Nanobody design against a metal-sensitive transcriptional regulator

The site on this metal-sensitive transcriptional regulator is a helical surface where arginines, a lysine and neutral polar groups lie among glycines and small nonpolar patches. A binder has to cover those patches while finding partners for the polar groups it takes out of water.

Target sequence: MIADIRKRALHRTRILSGQLRGLEKMIENEDYCIDIITQSLAIQKSLGSLNKLLVENHLKTHVSEMFEEGGEQRDTAILELLKIYELSNNRG

Starting nanobody: QVKLEESGGGLVQAGGSLRLSCAASGSINNNFVMGWFRQAPGKEREFVADISLFSDETYYADSVKGRFTIYRDNYKNTVYLQMNSLKPEDTAVYYCNAQDAPTGYQYWGQGTQVTVSS

The two are predicted to dock like this:
């Protein structure tokens, strides 16, 4: 993993943990239902942003090497990119 | 757009105190994390402290724990960094940062110089 991306990913993961703790407090306090749902949706978006960062790392490291090697490695890289696209479409 | 305006930097002797302020304006909301980074000459910008606007949870770099306190004023979307027991190693340009947690987008202030003389 690229060192800068690793640092940024760890920082964003810490932020996500805080968002989940905040959501827990909202539920415990019986906050208004729409506000709780809105926070839950914000957390989903935060996970999406983290996933984008991790995909950036994959593209810059393994996919670049796999395309340069060619043959089976290139085909594997293409299948992985298609898998990422499929996973993005199946998420709510 | 979010705009950040820092103030409170200056020259102080070792052992002294300063308080930095960062006022946020524009489309700031409770999904942001606001905080401070610093950059000394010839070094990489490093994390200092932040506070979640949603939960008021705070986080500190190990090098400043126990000496620095971050807190906020909800009325003005203003974040403060109280810096006590300052050391020459704390000398840097301090940058306010606001990160939109859902998108990961970050806004930066212009920086304020903190100089700690021995």
């Amino acid at each position: 993993m690229i060192a800068d991306i690793r640092k940024r990913a760890l920082h964003r993961t810490r932020i996500l943990s805080g968002q989940l703790r905040g959501l827990e407090k909202m539920i415990e306090n019986e906050d208004y239902c729409i506000d709780i749902i809105t926070q839950s949706l914000a957390i989903q978006k935060s996970l999406g942003s983290l996933n984008k960062l991790l995909v950036e790392n994959h593209l810059k490291t393994h996919v670049s090497e796999m395309f340069e090697e060619g043959g089976e490695q290139r085909d594997t890289a293409i299948l992985e990119l298609l898998k990422i696209y499929e996973l993005s479409n199946n998420r709510g | 757009q979010v705009k950040l305006e820092e103030s409170g930097g200056g020259l102080v002797q070792a052992g002294g105190s300063l308080r930095l302020s960062c006022a946020a304006s524009g489309s700031i909301n409770n999904n942001f994390v606001m905080g401070w980074f610093r950059q000394a000459p010839g070094k990489e910008r490093e994390f200092v402290a932040d506070i979640s606007l949603f939960s008021d949870e705070t986080y500190y770099a190990d090098s400043v724990k126990g000496r620095f306190t971050i807190y906020r004023d909800n009325y003005k979307n203003t974040v403060y960094l109280q810096m006590n027991s300052l050391k020459p190693e704390d000398t840097a340009v301090y940058y306010c940062n606001a990160q939109d947690a859902p998108t990961g987008y970050q806004y930066w202030g212009q920086g304020t110089q903190v100089t700690v003389s021995s």

All structures and effects here come from computation, with outcomes judged by interface scores rather than by experiment. Numbering is sequential along each chain, with no antibody scheme. Each candidate makes changes to the working design, the best nanobody so far.

Candidate 1 makes F32Y and G104A and is superior by the score. In CDR3, Gly104 only grazes the target's Arg12 and Ser49, whereas Ala104 rests against Arg12. The added methyl may fill a gap or stiffen the loop. CDR1 position 32 has no lasting target contact in either form, though an indirect effect is possible. Both changes are kept.

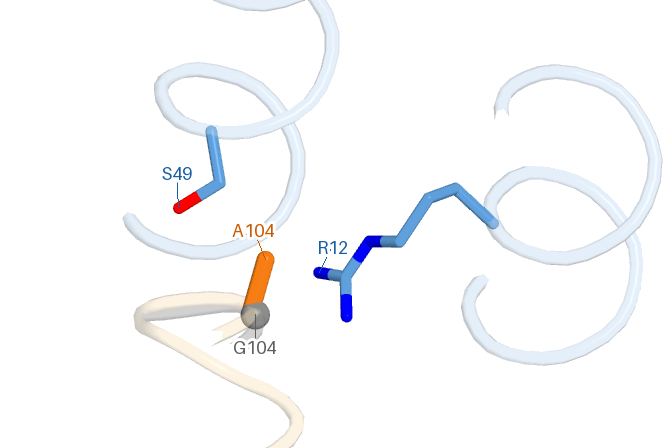
G104A beside Arg12 and Ser49, with the old side chain gray, the new one orange and target residues blue. In every panel, a dashed line is a polar contact in that particular model; the text goes by what most predictions agree on, which may be fewer bonds.

Candidate 2, with N30R and Q99E, is a predicted gain. In CDR3, Gln99 hydrogen-bonds to the target's Arg12; Glu99 makes this a salt bridge and also bonds to the target's His11, a plausible benefit of placing an acid by a basic patch. Arg30 brushes the target's Met26, where Asn30 has no stable partner. Elsewhere, the binder's Asn31 gains a bond to the target's Gln39, while binder residues Asp50 and Thr103 lose hydrogen bonds. Both changes enter the working design.

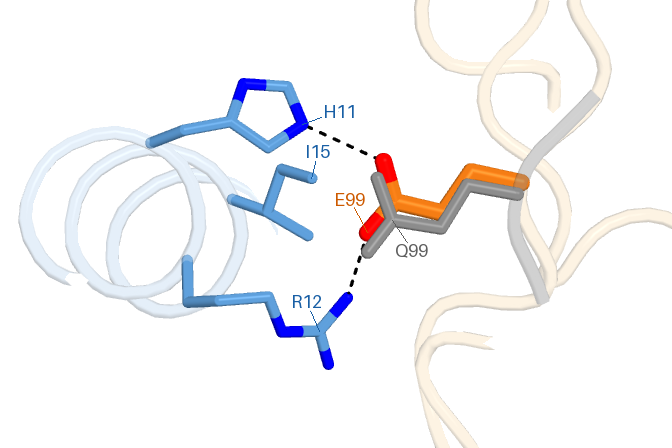
Q99E with the target's His11, Arg12 and Ile15.

Candidate 3 combines F54H, D100N and T103D and is inferior by the score. Like Phe54, His54 in CDR2 lies against the target's Gly22, Met26 and Gln39, and CDR3 positions 100 and 103 stay marginal. The contacts do not explain the loss, although a more polar ring may suit this patch less well. The changes are dropped.

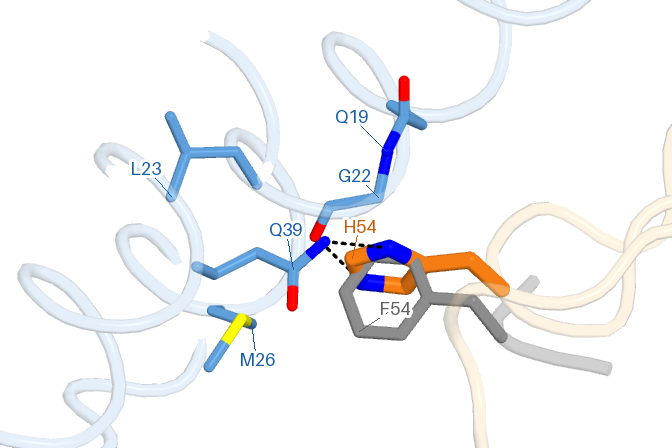
F54H with the target's Gly22, Met26 and Gln39.

Candidate 4 introduces R30F, N31Y and A104W, a large predicted loss. Beforehand, Asn31 bonds to the target's Gln39 and Ala104 fits against its Arg12. The new aromatic groups may crowd these spots, but the variant cannot be placed reliably on the target and is set aside.

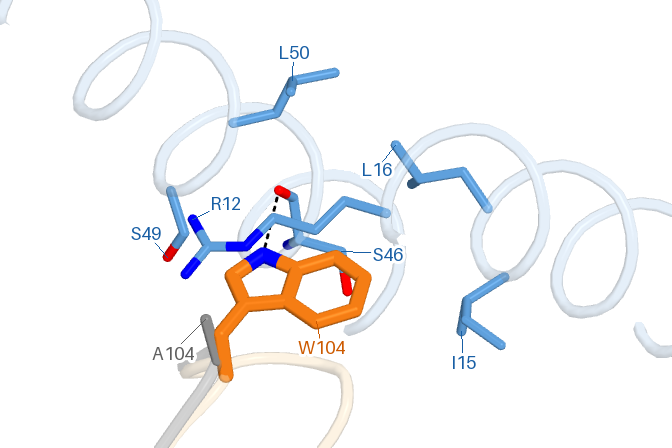
A104W among the target's Arg12, Ile15, Ser46 and Ser49.

In candidate 5, N31V and D100G are predicted to be very harmful. Valine cannot supply Asn31's side-chain bond to the target's Gln39, and glycine in place of the peripheral Asp100 may loosen CDR3. With no dependable model of the complex, both explanations are inferences. Neither change is kept.

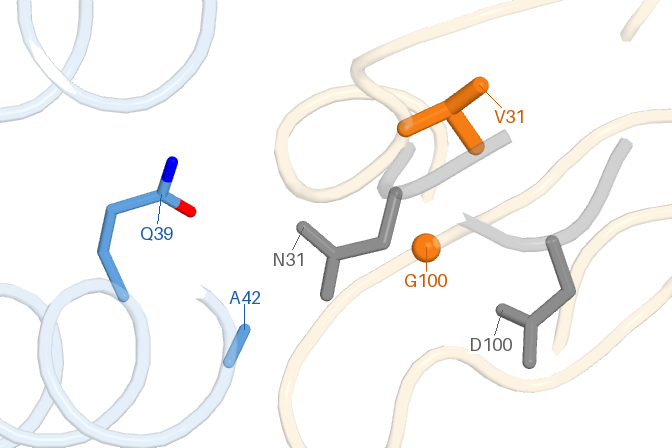
N31V and D100G with the target's Gln39 and Ala42.

Candidate 6 carries D50Q, Y59W and P102H and is far inferior by the score. In the working design, CDR2 holds the target's Arg14 through a salt bridge from Asp50 and packing from Tyr59, while Pro102 in CDR3 meets the target's Lys45 and Ser49. Removing the charge and enlarging the rings could disturb both areas, but the new arrangement is uncertain. The working design stands.

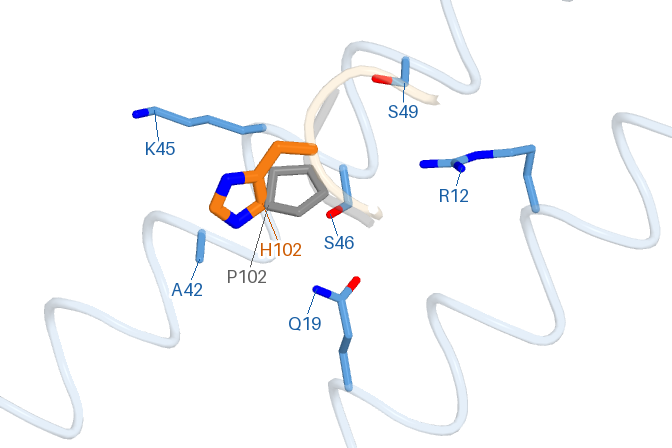
P102H near the target's Ala42, Lys45 and Ser49.

Candidate 7 makes D50N, Y59L, A101T and P102D, and the predicted loss is large. It removes the acid and the aromatic ring beside the target's Arg14, and alters the stretch of CDR3 whose backbone bonds to the target's Arg12, Ser46 and Ser49. That loop may need proline's rigidity, although no trustworthy placement emerges to show it. All four changes are discarded.

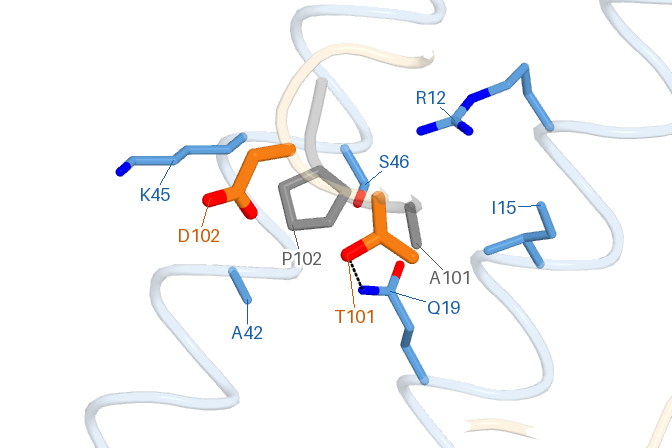
P102D and A101T with the target's Arg12, Ile15, Lys45 and Ser46.

For candidate 8, E57T and Y59R are predicted to be strongly harmful. Glu57 in CDR2 forms a salt bridge with the target's Arg21, which threonine cannot do, and Arg59 puts a positive charge where tyrosine lies along the target's Arg14. Charge mismatch is a reasonable guess, since the new contacts cannot be assigned. The pair is dropped.

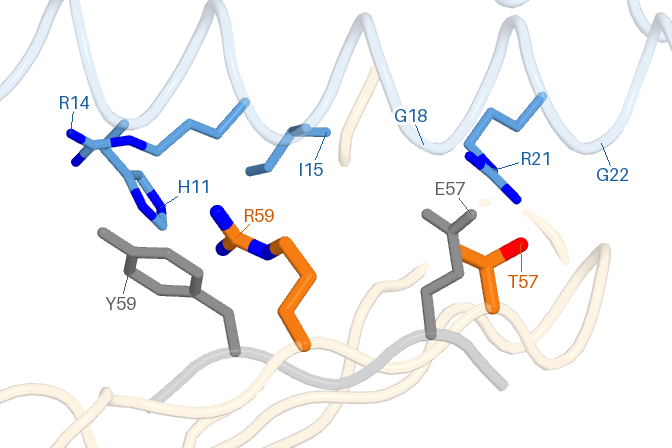
Y59R and E57T with the target's Arg14, Gly18 and Arg21.

Candidate 9 brings N29D, S52A and Y105E, together predicted to be helpful. These positions, in CDR1, CDR2 and CDR3 respectively, have no persistent target contact before or after, so direct contacts do not account for the gain. Added negative charge may complement the basic site. The binder's Phe54 also shifts from the target's Gly22, Met26 and Gln39 to its Gly18 and Gln19. All three changes carry forward.

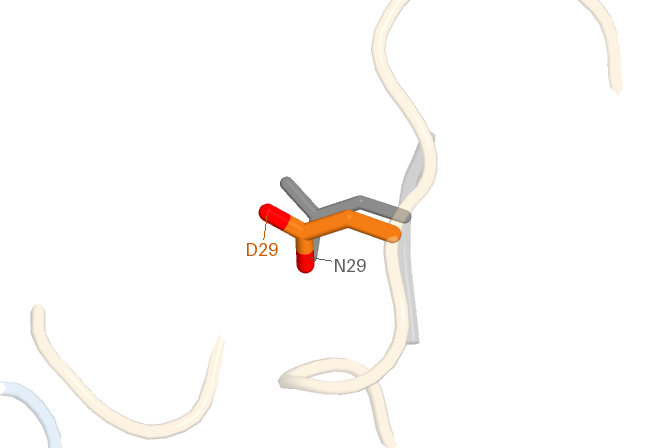
N29D, with no target residue near enough to be drawn.

Candidate 10 pairs T58K with A101I and is far inferior by the score. The Ala101 backbone bonds to the target's Arg12 and Ser46; Ile101 adds packing against the target's Ile15 and Gln19 but loses the Ser46 bond. The binder's Phe54 shifts back, and its Glu57 stops packing against the target's Arg21. Position 58 in CDR2 stays out of contact. The extra bulk at 101 may unseat the nanobody, and the working design is unchanged.

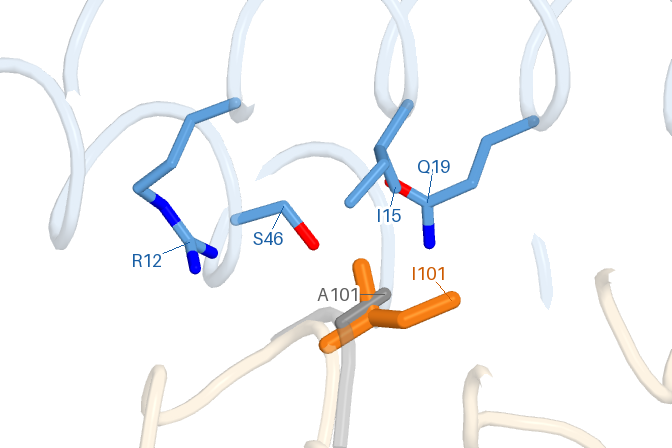
A101I with the target's Arg12, Ile15, Gln19 and Ser46.

Candidate 11 combines V33A, D56G, T58K and A101I and is superior by the score. Val33 in CDR1 presses against the target's Ile15, but Ala33 hardly reaches it. Ile101 now covers that residue and retains the backbone bond to the target's Ser46. The binder's Arg30 and Asn31 gain bonds to the target's Gln39 and Gln19 respectively, and framework Phe47 meets the target's His11, although the binder's Asp50 loses its salt bridge.

Only V33A and D56G separate this from candidate 10, so one or both reverse the outcome. Shrinking residue 33 plausibly makes room for Ile101, while Gly56, which has no regular target contact, may relax CDR2. All four changes are kept.

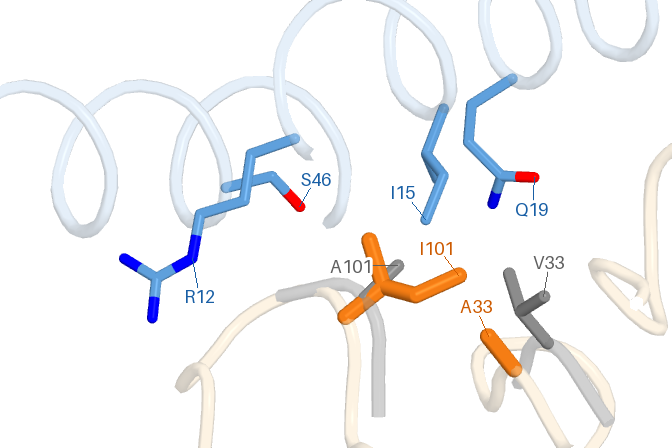
A101I and V33A with the target's Arg12, Ile15, Gln19 and Ser46.

Candidate 12, with E99D and I101F, gives a large predicted loss. Glu99 by now only skims the target's Arg12, and Asp99 restores a salt bridge there. Phe101 contacts the target's Arg12 and Ile15, but its backbone bonds to Arg12 instead of Ser46, and the binder's Asn31 loses the target's Gln19. The ring may distort the fit enough to outweigh the new contacts. Neither change stays.

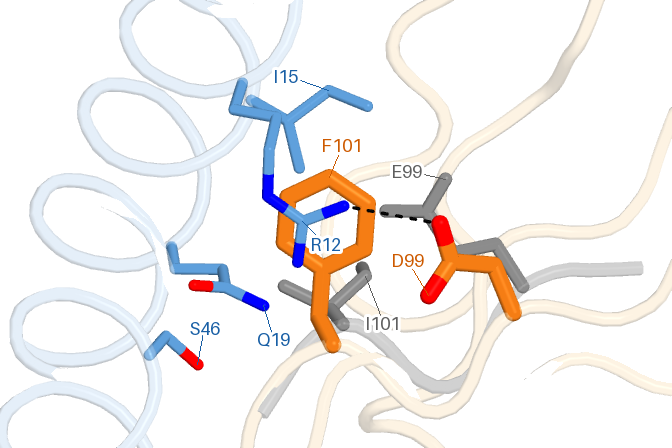
I101F and E99D with the target's Arg12, Ile15 and Ser46.

In candidate 13, S55R and P102I are predicted to be very harmful. Ser55 in CDR2 sits against the target's Gly18, where arginine may lack room. Pro102 fits against the target's Ala42 and Lys45 and bonds through its backbone to Ser49, a geometry isoleucine may not hold. The variant has no reliable binding orientation and is dropped.

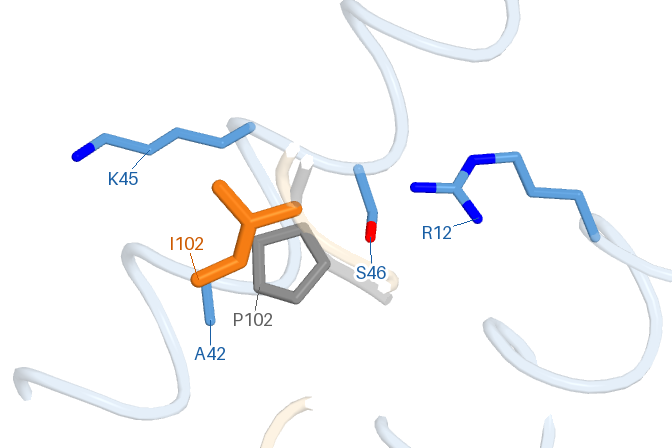
P102I near the target's Ala42, Lys45 and Ser46.

Candidate 14 makes D50V, F54L, S55A and Y59L and is far inferior by the score. In the working design, Asp50 bonds to the target's His11, Tyr59 bonds to the backbone of its Arg14, and Phe54 and Ser55 cover its exposed glycines. Aliphatic replacements give up both polar groups and flat rings, which probably matters, but the resulting complex is too uncertain to read. None is retained.

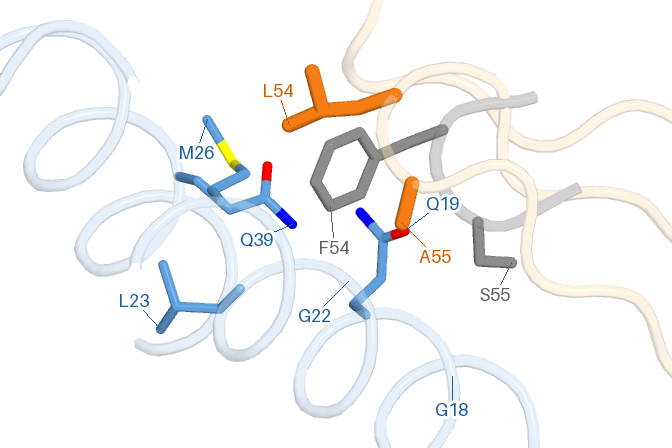
F54L and S55A with the target's Gly18, Gln19, Gly22 and Met26.

Candidate 15 introduces R30Y, N31H, Y59M and P102Y, a large predicted loss. It replaces the CDR1 partners of the target's Gln19 and Gln39, the ring lying across its His11, Arg14 and Ile15, and the CDR3 proline. No clear placement results, and the loss cannot be traced to any one change. The working design stands.

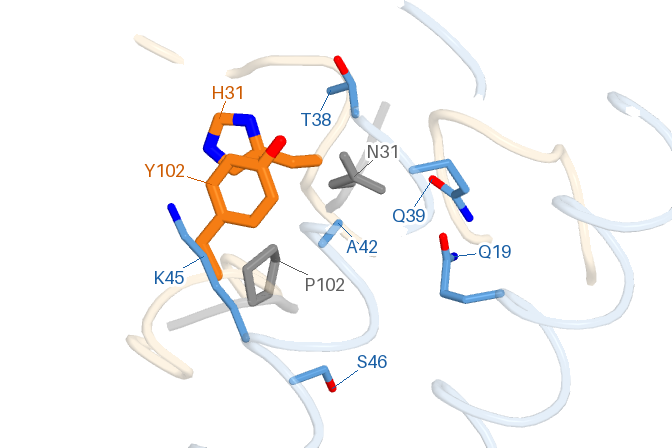
P102Y and N31H with the target's Gln19, Gln39, Ala42 and Lys45.

Candidate 16 carries R30M, F54Y and Y59D, predicted to be strongly harmful. Met30 lacks Arg30's bond to the target's Gln39. Tyr54 bonds to the backbone of the target's Gly22 but gives up phenylalanine's wider coverage of Gln19, Met26 and Gln39. Asp59 retains only the target's His11, and the binder's Ile101 loses its backbone bond. The new hydrogen bond appears a poor trade for all this, and the changes are discarded.

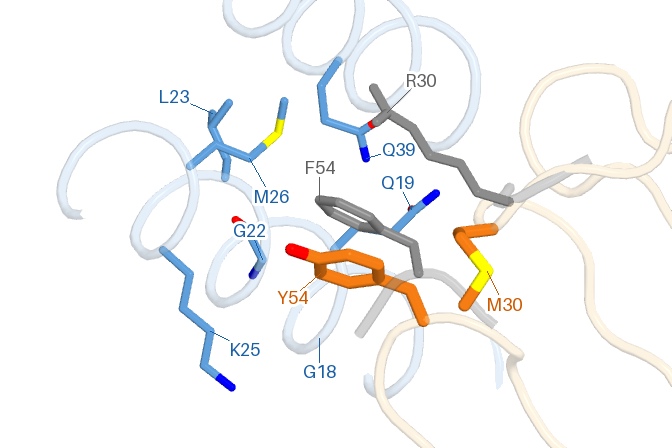
F54Y and R30M with the target's Gln19, Gly22, Met26 and Gln39.

With R30N and A104G, candidate 17 is far inferior by the score. Asparagine may be too short to reach the target's Gln39 as Arg30 does. Ala104 now touches the target's Arg12 and Ser49 only lightly, so any value it has may lie in restraining CDR3. The model leaves the new contacts unresolved, and neither reversion is adopted.

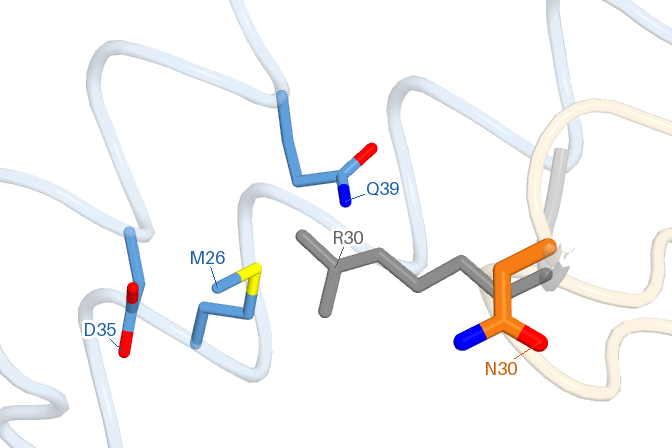
R30N with the target's Met26, Asp35 and Gln39.

Candidate 18 makes N31V and E57I, and the predicted loss is large. Asn31 bonds to the target's Gln19 and Gln39, and Glu57 pairs with its Arg21. Branched hydrocarbons can do neither job, which may be why no convincing complex is found. Both changes are dropped.

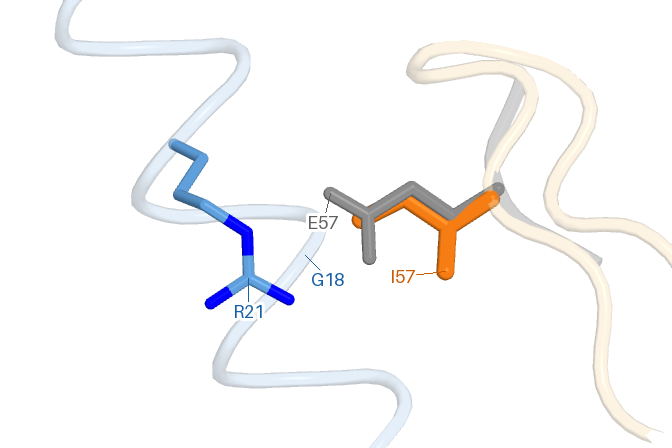
E57I near the target's Gly18 and Arg21, with the variant overlaid on the earlier design's pose.

In candidate 19, R30F and Y59F are predicted to be very harmful. Phe59 still covers the target's His11, Arg14 and Ile15 but has no hydroxyl to bond to the Arg14 backbone. Phe30 loses arginine's link to the target's Gln39, and the binder's Ile101 loses its bond to the target's Ser46. This suggests that packing alone is insufficient, though the two changes cannot be separated. Neither is kept.

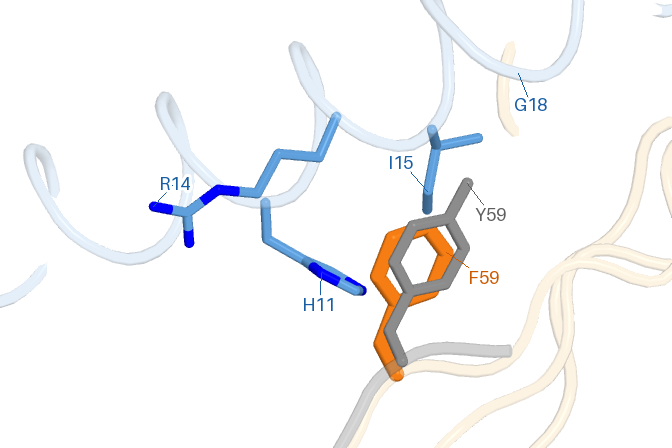
Y59F with the target's His11, Arg14, Ile15 and Gly18.

The best design overall is candidate 11, which carries N29D, N30R, F32Y, V33A, S52A, D56G, T58K, Q99E, A101I, G104A and Y105E. It is far superior to the start by the score, and its interface is predicted with moderate confidence.

Final sequence: QVKLEESGGGLVQAGGSLRLSCAASGSIDRNYAMGWFRQAPGKEREFVADIALFSGEKYYADSVKGRFTIYRDNYKNTVYLQMNSLKPEDTAVYYCNAEDIPTAEQYWGQGTQVTVSS

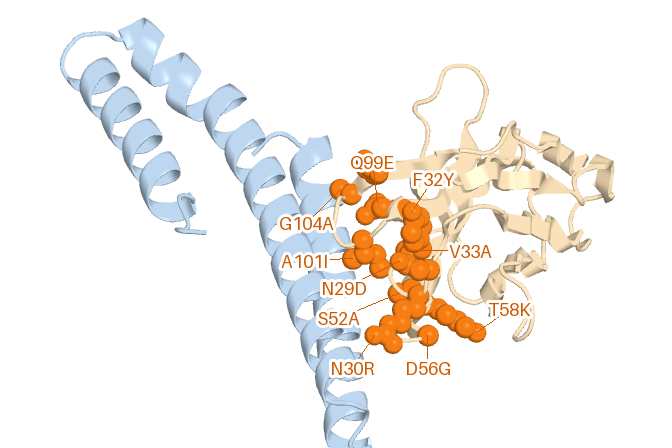
The whole final complex, with the target pale blue, the binder pale orange and side chains that differ from the start as orange spheres.

The predictions favor a binder that combines close packing with specific polar partners. In CDR2, that means Phe54 over the target's Gly22 and Met26, a small Ser55 at its Gly18, and Tyr59 offering both ring and hydroxyl around its Arg14. Acidic Asp50 and Glu57 meet the target's His11 and Arg21, and hydrogen-bonding Arg30 and Asn31 in CDR1 meet its glutamines. In CDR3, the favored arrangement is Ile101 on the target's Ile15 and Pro102 on its Ala42 and Lys45, with backbone bonds to its Ser46 and Ser49. Isoleucine at 101 is favored only in the design that also has Ala33 and Gly56.

Because changes come in groups, advice on single positions is inferred. The predictions argue against replacing polar partners with hydrocarbons, putting bulky groups at binder positions 55 or 104, giving up the binder's Phe54, Tyr59 or Pro102, and pointing positive charge at the target's arginines.